Antibody Fv variants designed against a PF11823 family protein

The starting design was an antibody Fv whose heavy chain (HC) and light chain (LC) sat across a helix of the target, a PF11823 family protein from the Terrabacteria group, and reached the strand and loops beside it. All structures and effects described here were computed, and none was confirmed by experiment.

Starting design: VH: QVHLQQSGAELMKPGASVKISCKATGYTLSKYFTEWVKQRPGHGLEWLGEILAGDGTTHYNEKFKGKATFTTDTSSNTAYMQLSSLTSEDSAVYYCSRLDAELDEYYWGQGTSVTVSS VL: DIVMTQATPSIPVTPGESVSISCRSNKSLFEGKRNDILYWFLQRPGQSPRLLIFRASNRASGVPDRFSGSGSGTAFTLRISRVEAADVGIYFCLQMLEVPITFGAGTKLELK

Target: MRYVALFYSHFGAIRFHGLCQKAGWSARMGPVPRALSSSCGTCVRYEGERPCPVPTMPEEVEGIFEEEEEGYRKVFARED

Backbone model:
């Protein structure tokens, strides 16, 4: 499945990308798609078997979306 | 052991181009961003940008877009920065560094002095 | 761009004294619940920068406990207790909340 992760900081995007690489997942950093918004302008687009490559969602992750043919479906949102 | 070895000092004429190398040992270049930083006396440190060798992701500081170009050679585990159309404003020490955001580690090369004579 | 300000360019000290170095940002560096994406480096004469403090208050490996970082949001302080001759150099703050990564202009610590 293809995902887009959003972050609170550029630091967070770098860290999450590294986690995807450790899991052997295809991952690329890039600008946040126009249909989405986040606290920082950098996202990670990746392919994996599940939304997160590690058991505990990192605090840096603001949200995760599954890529669909014509949009995005939210699969993780930070709870307050 | 993580180490970043930069190429030697460069004496350049205005209008020329120069290419600085940054050889990584102790880690695989494709797994980490390589950061490039400029230091001039009286101007402090300026971030030029970063490159990730694995997927070619590149972020330039808009101020230096067109001046600096980043490339990598994964077979030699080496990052490069080219400076084009050199002027006296480009005379500086240039650093490469590696950020490991998971471990909060930040390693720097020894610096490369570029001097552009008038 | 996030502007990092170190208002004091130079601080003369006598060995054994304590000093504080200030760094301010024009935007909150707070990420999530308890992280400020703020770093402190020391550059000794003729050397490359060395990481002292990561994420505002955490000492990097091998850094003596007489160095401490404090502050949050937009105002940060590096404190050096019992300054030694080896502490001479330029101290920089930097942020990695967003690109471009930006640095303070530096504060030079020098012996009287």
């Amino acid at each position: 499945m293809r995902y887009v992760a959003l972050f609170y900081s550029h630091f967070g995007a770098i860290r999450f990308h590294g986690l995807c690489q450790k899991a052997g997942w295809s991952a690329r950093m890039g600008p946040v798609p126009r249909a989405l918004s986040s606290s920082c302008g950098t996202c990670v687009r990746y392919e994996g078997e599940r939304p997160c490559p590690v058991p505990t969602m990192p605090e840096e992750v603001e949200g995760i979306f599954e890529e669909e043919e014509e949009g995005y479906r939210k699969v993780f949102a930070r709870e307050d | 052991q993580v180490h970043l070895q930069q190429s030697g000092a460069e004496l350049m004429k205005p209008g020329a181009s120069v290419k600085i190398s940054c050889k990584a040992t102790g880690y695989t270049l494709s797994k980490y961003f390589t950061e490039w930083v400029k230091q001039r006396p009286g101007h402090g440190l300026e971030w030029l940008g970063e490159i990730l060798a694995g997927d070619g992701t590149t972020h330039y500081n808009e101020k230096f877009k067109g001046k600096a170009t980043f490339t990598t050679d994964t077979s030699s585990n080496t990052a490069y920065m080219q400076l084009s159309s050199l002027t006296s404003e480009d005379s500086a020490v240039y650093y490469c560094s590696r950020l490991d955001a998971e471990l909060d580690e930040y390693y720097w090369g020894q610096g490369t002095s570029v001097t552009v004579s008038s | 761009d996030i502007v990092m300000t170190q208002a004091t360019p130079s601080i003369p000290v006598t060995p054994g004294e304590s000093v504080s170095i200030s760094c301010r940002s024009n935007k909150s560096l707070f990420e999530g619940k308890r992280n400020d994406i703020l770093y402190w480096f020391l550059q000794r004469p003729g050397q490359s920068p060395r990481l002292l403090i990561f994420r505002a208050s955490n000492r990097a490996s091998g850094v003596p406990d007489r160095f401490s970082g404090s502050g949050s949001g937009t105002a940060f302080t590096l404190r050096i207790s019992r300054v030694e001759a080896a502490d001479v150099g330029i101290y920089f703050c930097l942020q990695m909340l967003e690109v471009p990564i930006t640095f303070g202009a530096g504060t030079k610590l020098e012996l009287k």

Residues are numbered sequentially along each chain, and those without an HC or LC label belong to the target. The third LC loop held the beginning of the target helix, with main-chain hydrogen bonds from LC Leu97 to His10 and from LC Met96 to Phe11. Target His10 also lay against LC Val99 and hydrogen bonded to HC Glu50, while LC Ile37, LC Met96 and HC Ala101 surrounded target Phe11. Farther along, HC Phe33, HC Leu99 and HC Ala101 covered target Ile14, HC Leu52 met His17, and HC Glu102 formed a salt bridge with Lys22. At the margins, HC Asp55 rested on Arg28 of the target strand, and LC Glu31 on Tyr8 and Ser9 of a target loop. Each variant was made from and compared with the best design so far, called the template.

The first variant changed LC Glu98 to Arg and ranked level with the template. The glutamate had only grazed target His10, whereas the arginine lay against Cys40. Elsewhere, HC Asp55 gained a hydrogen bond to target His17, and LC Lys33 a salt bridge to Glu59. These additions brought no net benefit, and the mutation was not kept.

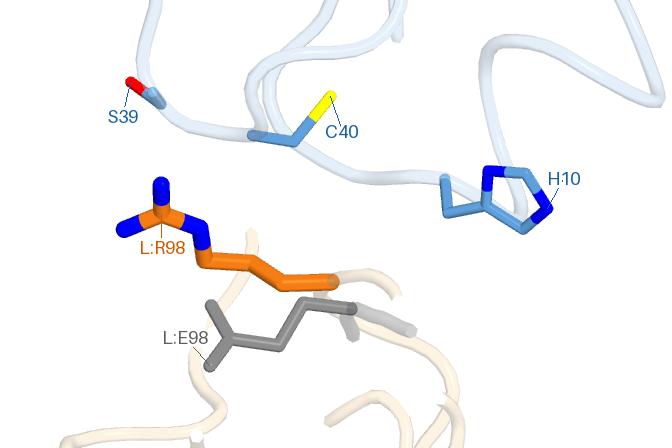
LC Glu98 to Arg near target His10, Ser39 and Cys40, with the old side chain in gray, the new one in orange and target residues in blue. Dashes in these pictures mark polar contacts in a single prediction; the text follows the consensus of the predictions, so the two can differ.

Combining HC Glu102 to Arg, LC Arg55 to Tyr and LC Leu97 to Tyr had a negative predicted effect. The original residues had, respectively, paired with target Lys22, brushed Phe11 and bonded to the His10 main chain. The variant could not be placed reliably on the target. An arginine facing Lys22 would replace attraction with repulsion, but its effect cannot be separated from those of the tyrosines.

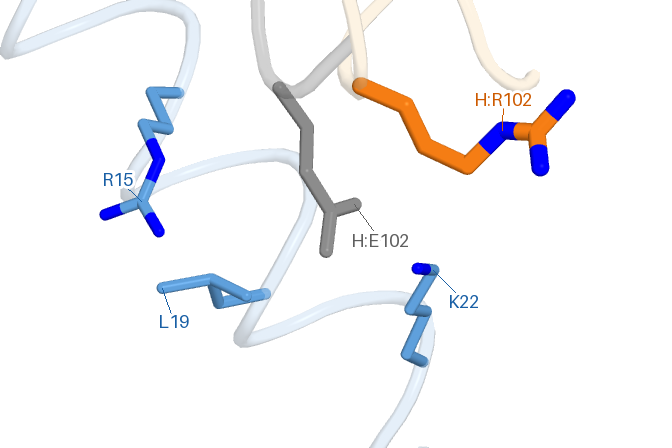
HC Glu102 to Arg near target Arg15, Leu19 and Lys22, with the variant laid onto the earlier design's pose.

HC Asp55 to Trp, in the second HC loop, was disfavored by the calculation. The aspartate had rested on target Arg28, and no dependable arrangement emerged with tryptophan. A small acid probably suits this positively charged neighbor better than a bulky neutral ring does.

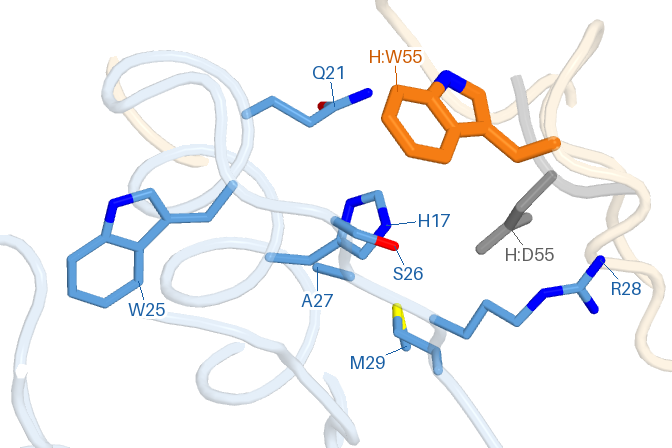
HC Asp55 to Trp among target residues including His17, Gln21 and Arg28.

A variant carrying HC Lys31 to Arg, HC Asp55 to Ser and LC Tyr39 to His ranked lower. In the template, HC Lys31 and LC Tyr39 had made only glancing contact with target Gln21 and Phe11, respectively. Removing the acid beside Arg28 may have contributed, although the new complex was too uncertain to show which mutation mattered.

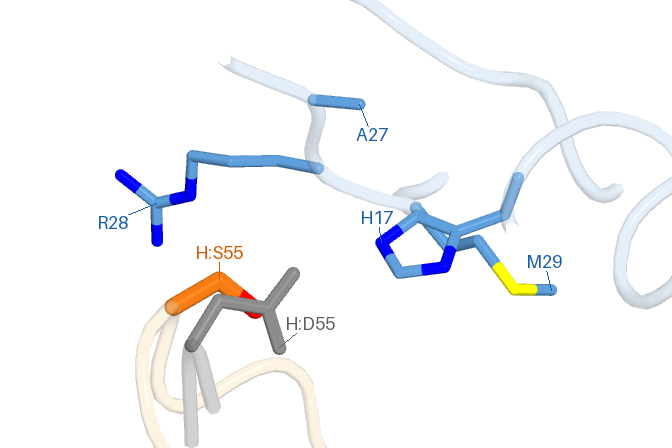
HC Asp55 to Ser with target His17, Ala27, Arg28 and Met29.

With HC Leu52 changed to Phe, predicted affinity was much higher. The leucine, in the second HC loop, had touched target His17, and the phenylalanine spanned both His17 and Gln21, one helical turn apart. A broad, flat ring plausibly covers this face of the helix more fully than a branched aliphatic side chain. This variant became the template.

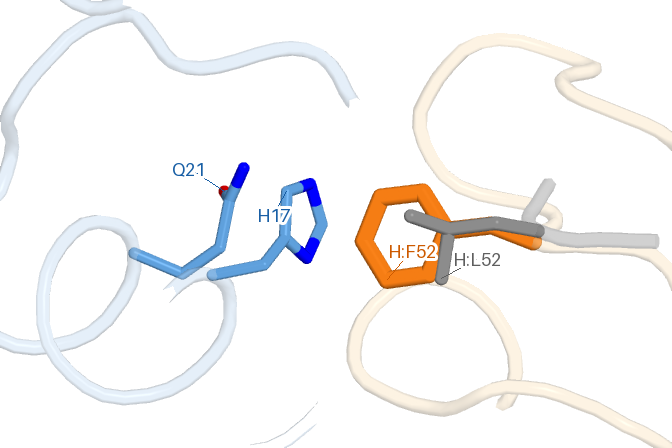
HC Leu52 to Phe with target His17 and Gln21.

Lengthening HC Asp55 to Glu put the design behind in the prediction. In the new template, the aspartate engaged target Arg28 through packing, a salt bridge and a hydrogen bond involving the backbone. Glutamate retained only the packing, and HC Glu102 also stopped packing against target Lys22. Since the charge was unchanged, side-chain length appeared to matter here.

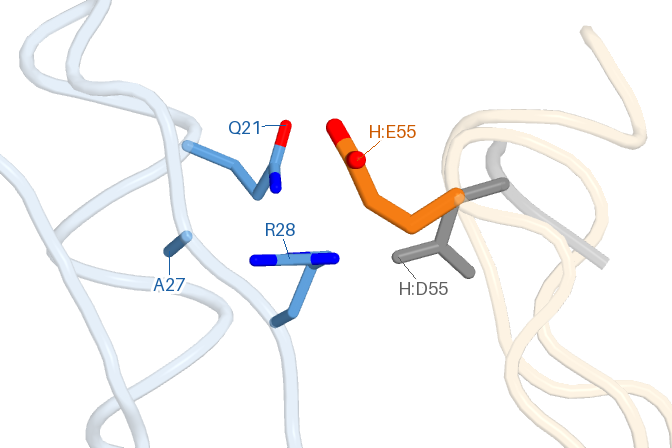
HC Asp55 to Glu with target Gln21, Ala27 and Arg28.

HC Asp55 to Gly, HC Ala101 to Val and LC Arg34 to Val were introduced together, and the predicted effect was strongly negative. The template had salt bridges from HC Asp55 to target Arg28 and from LC Arg34 to Glu59, while HC Ala101 nestled among Phe11, Ile14 and Arg15. No trustworthy complex was obtained for the variant. Lost charge pairs and crowding by the valine against the helix are both possible causes.

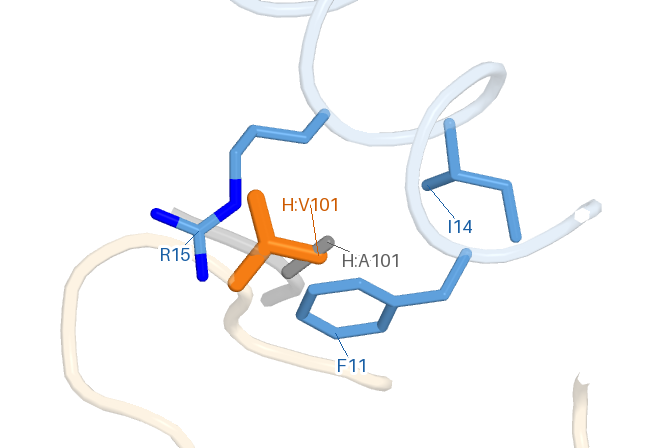
HC Ala101 to Val with target Phe11, Ile14 and Arg15.

Changing LC Arg34 to Thr left predicted affinity about the same. In this first LC loop position, threonine kept contact with target Glu59 and replaced the salt bridge with a hydrogen bond, while HC Ala101 lost its packing against Ile14. A positive charge therefore seemed dispensable here. The template retained the arginine.

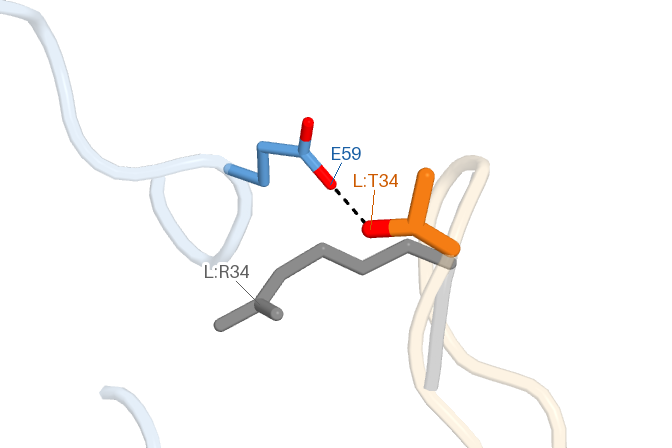
LC Arg34 to Thr with target Glu59.

The variant with LC Glu31 changed to Met ranked lower. Glutamate had lain against target Tyr8, Ser9 and Glu60 and hydrogen bonded to Ser9, whereas methionine touched only Tyr8. Methionine has similar reach but is a poor hydrogen bond acceptor, which may explain its weaker fit to this polar loop.

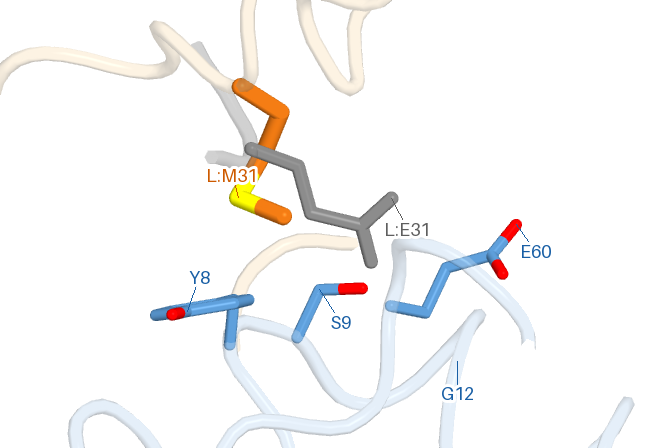
LC Glu31 to Met with target Tyr8, Ser9, Gly12 and Glu60.

HC Ala101 to Ile, in the third HC loop, was strongly disfavored by the calculation. Alanine had fitted against target Phe11, Ile14 and Arg15, with a backbone hydrogen bond to Arg15, and the isoleucine variant had no well-defined position on the target. The space probably admits little more than a methyl group, which would also fit the earlier variant containing valine here.

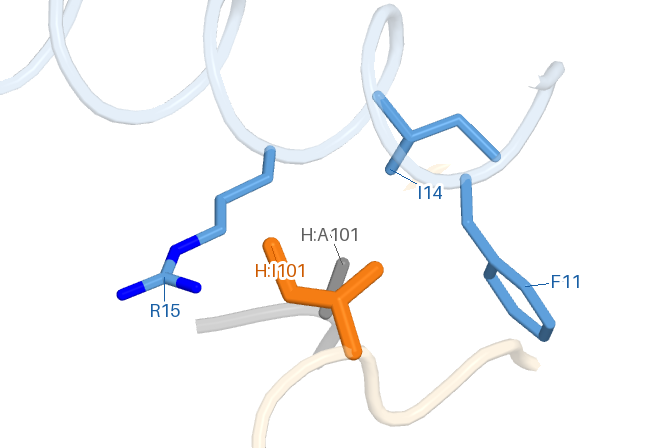
HC Ala101 to Ile with target Phe11, Ile14 and Arg15.

The combination of HC Asp104 to Lys, LC Asn35 to Tyr and LC Met96 to Trp came out far behind in the prediction. HC Asp104 and LC Asn35 had been at the fringes of target Phe11 and Glu59, respectively, but LC Met96 had held Phe11 through both packing and a main-chain bond. Tryptophan may have crowded that site, although the variant's geometry was unresolved and none of these mutations was tested alone.

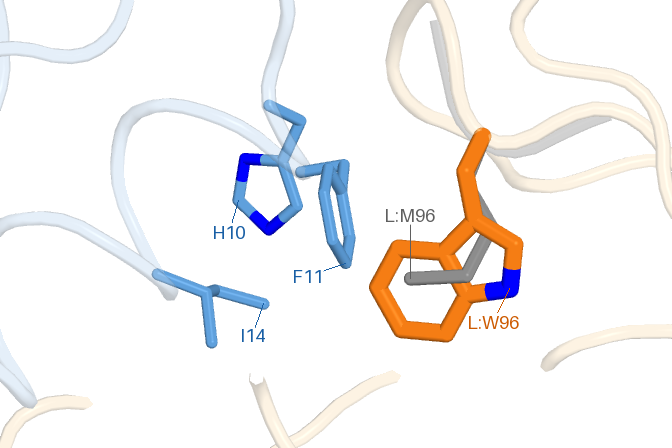
LC Met96 to Trp with target His10, Phe11 and Ile14.

Mutation of LC Ile101 to Phe had a positive predicted effect. The isoleucine, in the third LC loop, had made no consistent contact with the target, whereas phenylalanine reached His10. The ring likely filled unused space beside the histidine, and it was carried forward in the template.

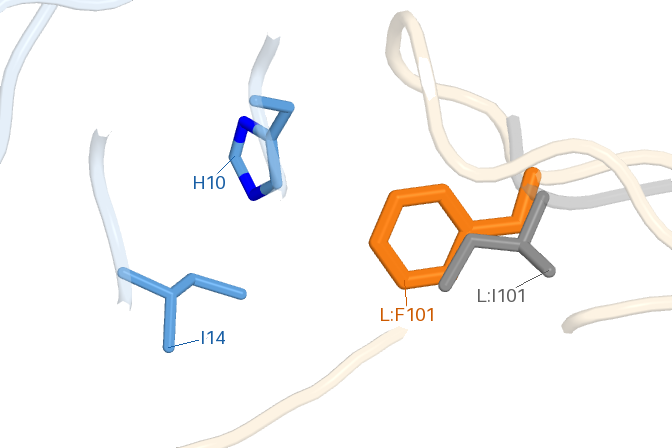
LC Ile101 to Phe with target His10 and Ile14.

When LC Glu31 was changed to Arg, predicted affinity was lower. Arginine lay against target Tyr8 and hydrogen bonded to its backbone, but gave up the contacts with Ser9 and Glu60. As with methionine, keeping Tyr8 did not appear to make up for losing the Ser9 hydrogen bond.

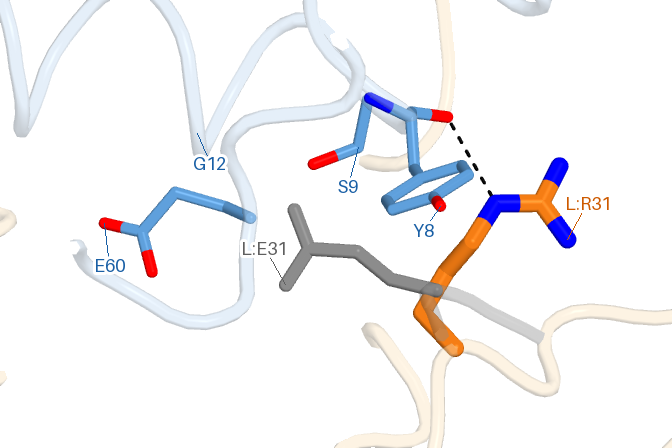
LC Glu31 to Arg with target Tyr8, Ser9, Gly12 and Glu60.

A variant combining HC Leu29 to Ile, HC Phe33 to Trp and LC Leu97 to Met ranked higher. HC Ile29, like the leucine before it, had no stable target contact. HC Trp33 covered target Ile14 and Met29 as phenylalanine had, and LC Met97 preserved the packing on Ser9 and the main-chain bond to His10. The larger indole may cover its hydrophobic patch better, but the unchanged contacts do not explain the gain or assign it to one mutation. All three entered the template.

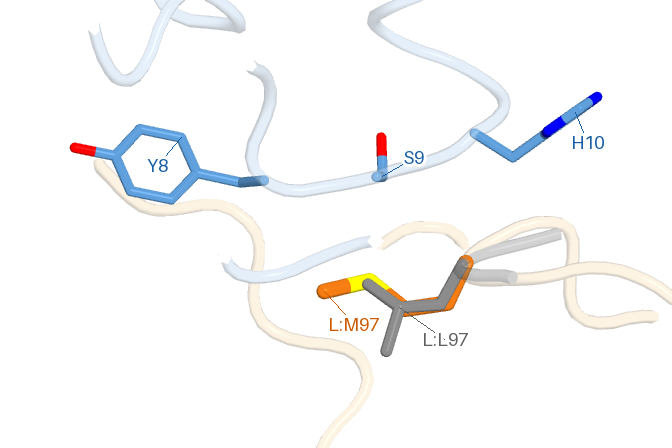
LC Leu97 to Met with target Tyr8, Ser9 and His10.

Shortening HC Glu50 to Asp was disfavored by the calculation. Glutamate had hydrogen bonded to target His10, while aspartate merely skimmed Ile14. With one methylene fewer, the carboxylate apparently fell short of the histidine, and a backbone hydrogen bond gained between HC Asp55 and target Arg28 did not compensate.

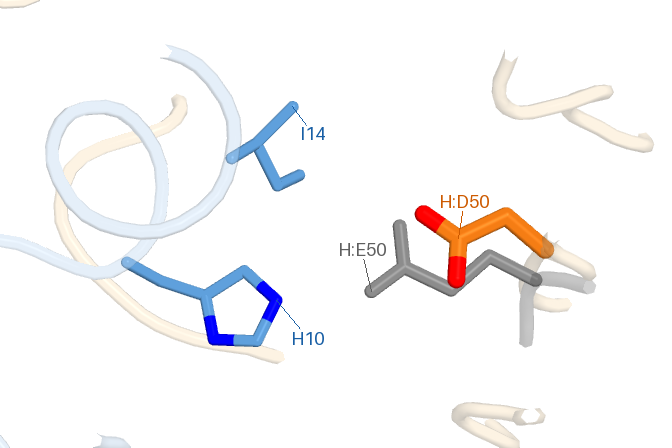
HC Glu50 to Asp with target His10 and Ile14.

LC Phe101 to Trp came out behind in the prediction. Tryptophan kept the contact with target His10 and added Ile14, so the contacts alone do not account for the result. Taken with the original isoleucine, it suggests that phenylalanine was large enough to reach the histidine without straining the site.

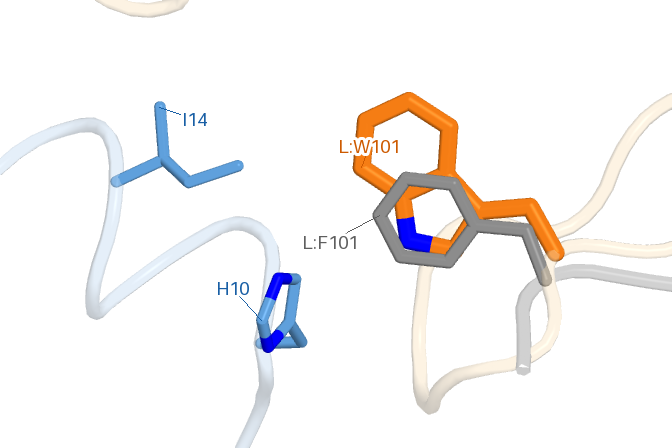
LC Phe101 to Trp with target His10 and Ile14.

For HC Phe52 to Arg, the predicted effect was strongly negative. Both side chains lay against target His17 and Gln21, so no lost partner explains the difference. A flexible, charged side chain may be a poor substitute for a rigid nonpolar ring here, particularly if it must shed water to fit.

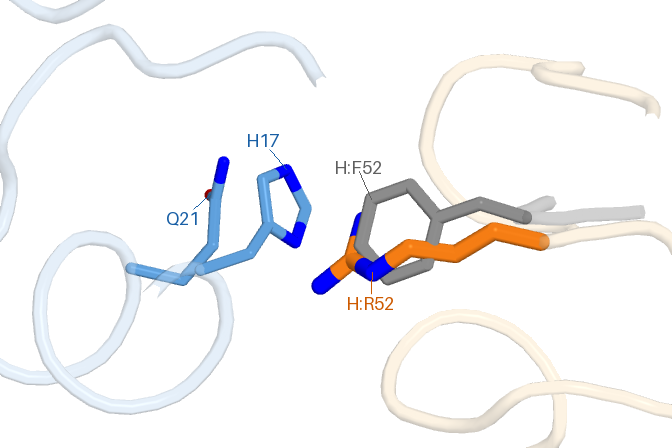
HC Phe52 to Arg with target His17 and Gln21.

Together, HC Phe52 to Gln, HC Asp55 to Glu and LC Tyr39 to Asp ranked lower. HC Gln52 kept target His17 but lost Gln21, HC Glu55 traded the Arg28 salt bridge for packing and a backbone hydrogen bond, and LC Asp39 lacked the tyrosine's contact with Phe11. New contacts from HC Leu99 to target Phe11 and from LC Arg34 to Glu59 did not offset these changes, any of which could have contributed.

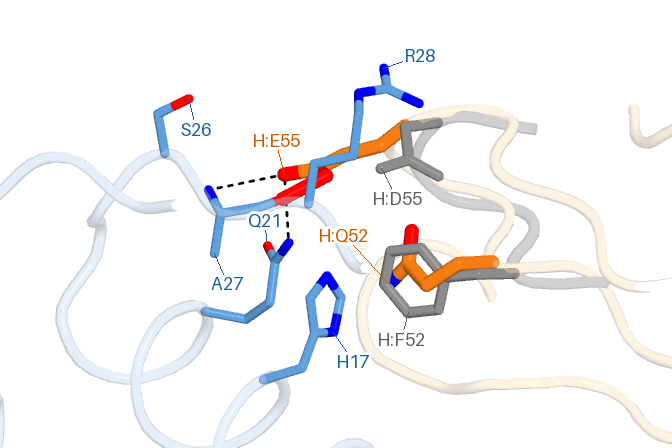
HC Asp55 to Glu and HC Phe52 to Gln with target His17, Gln21, Ser26, Ala27 and Arg28.

The best design overall carried HC Leu29 to Ile, HC Phe33 to Trp, HC Leu52 to Phe, LC Leu97 to Met and LC Ile101 to Phe. It ranked far higher than the starting design, and its interface was predicted with confidence.

Final design: VH: QVHLQQSGAELMKPGASVKISCKATGYTISKYWTEWVKQRPGHGLEWLGEIFAGDGTTHYNEKFKGKATFTTDTSSNTAYMQLSSLTSEDSAVYYCSRLDAELDEYYWGQGTSVTVSS VL: DIVMTQATPSIPVTPGESVSISCRSNKSLFEGKRNDILYWFLQRPGQSPRLLIFRASNRASGVPDRFSGSGSGTAFTLRISRVEAADVGIYFCLQMMEVPFTFGAGTKLELK

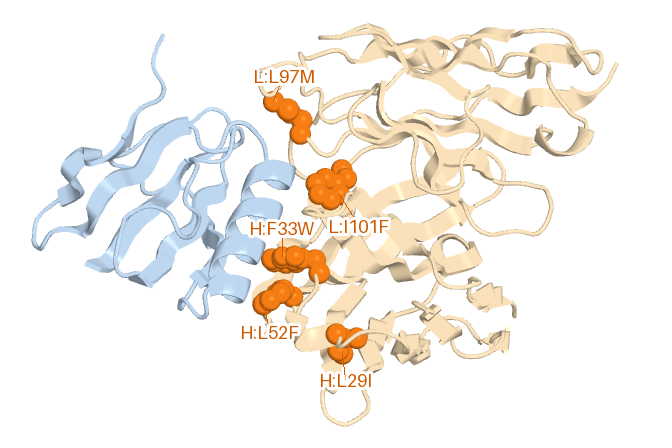
The whole final complex, with the target in pale blue, the binder in pale orange and side chains that differ from the start as orange spheres.

Against this target, the predictions favored aromatic side chains of fitting size along the helix. The clearest cases were HC Phe52 across target His17 and Gln21, and LC Phe101 beside His10. HC Trp33 over target Ile14 and Met29 was supported only as part of a combination. The modelled core also included a small HC Ala101 against target Phe11, Ile14 and Arg15, largely nonpolar packing around Phe11, and main-chain bonds from LC Met96 and LC Met97 to the beginning of the helix.

Around that core, the predictions favored well-placed acids: HC Glu50 for target His10, HC Asp55 for Arg28 and LC Glu31 for Ser9, with less direct support for HC Glu102 opposite Lys22. They argued against exchanging Asp and Glu at HC positions 50 and 55, placing a branched residue at HC position 101, putting arginine at HC position 52 or enlarging LC Phe101 to Trp. Shape and reach appeared to matter more than simply adding contacts.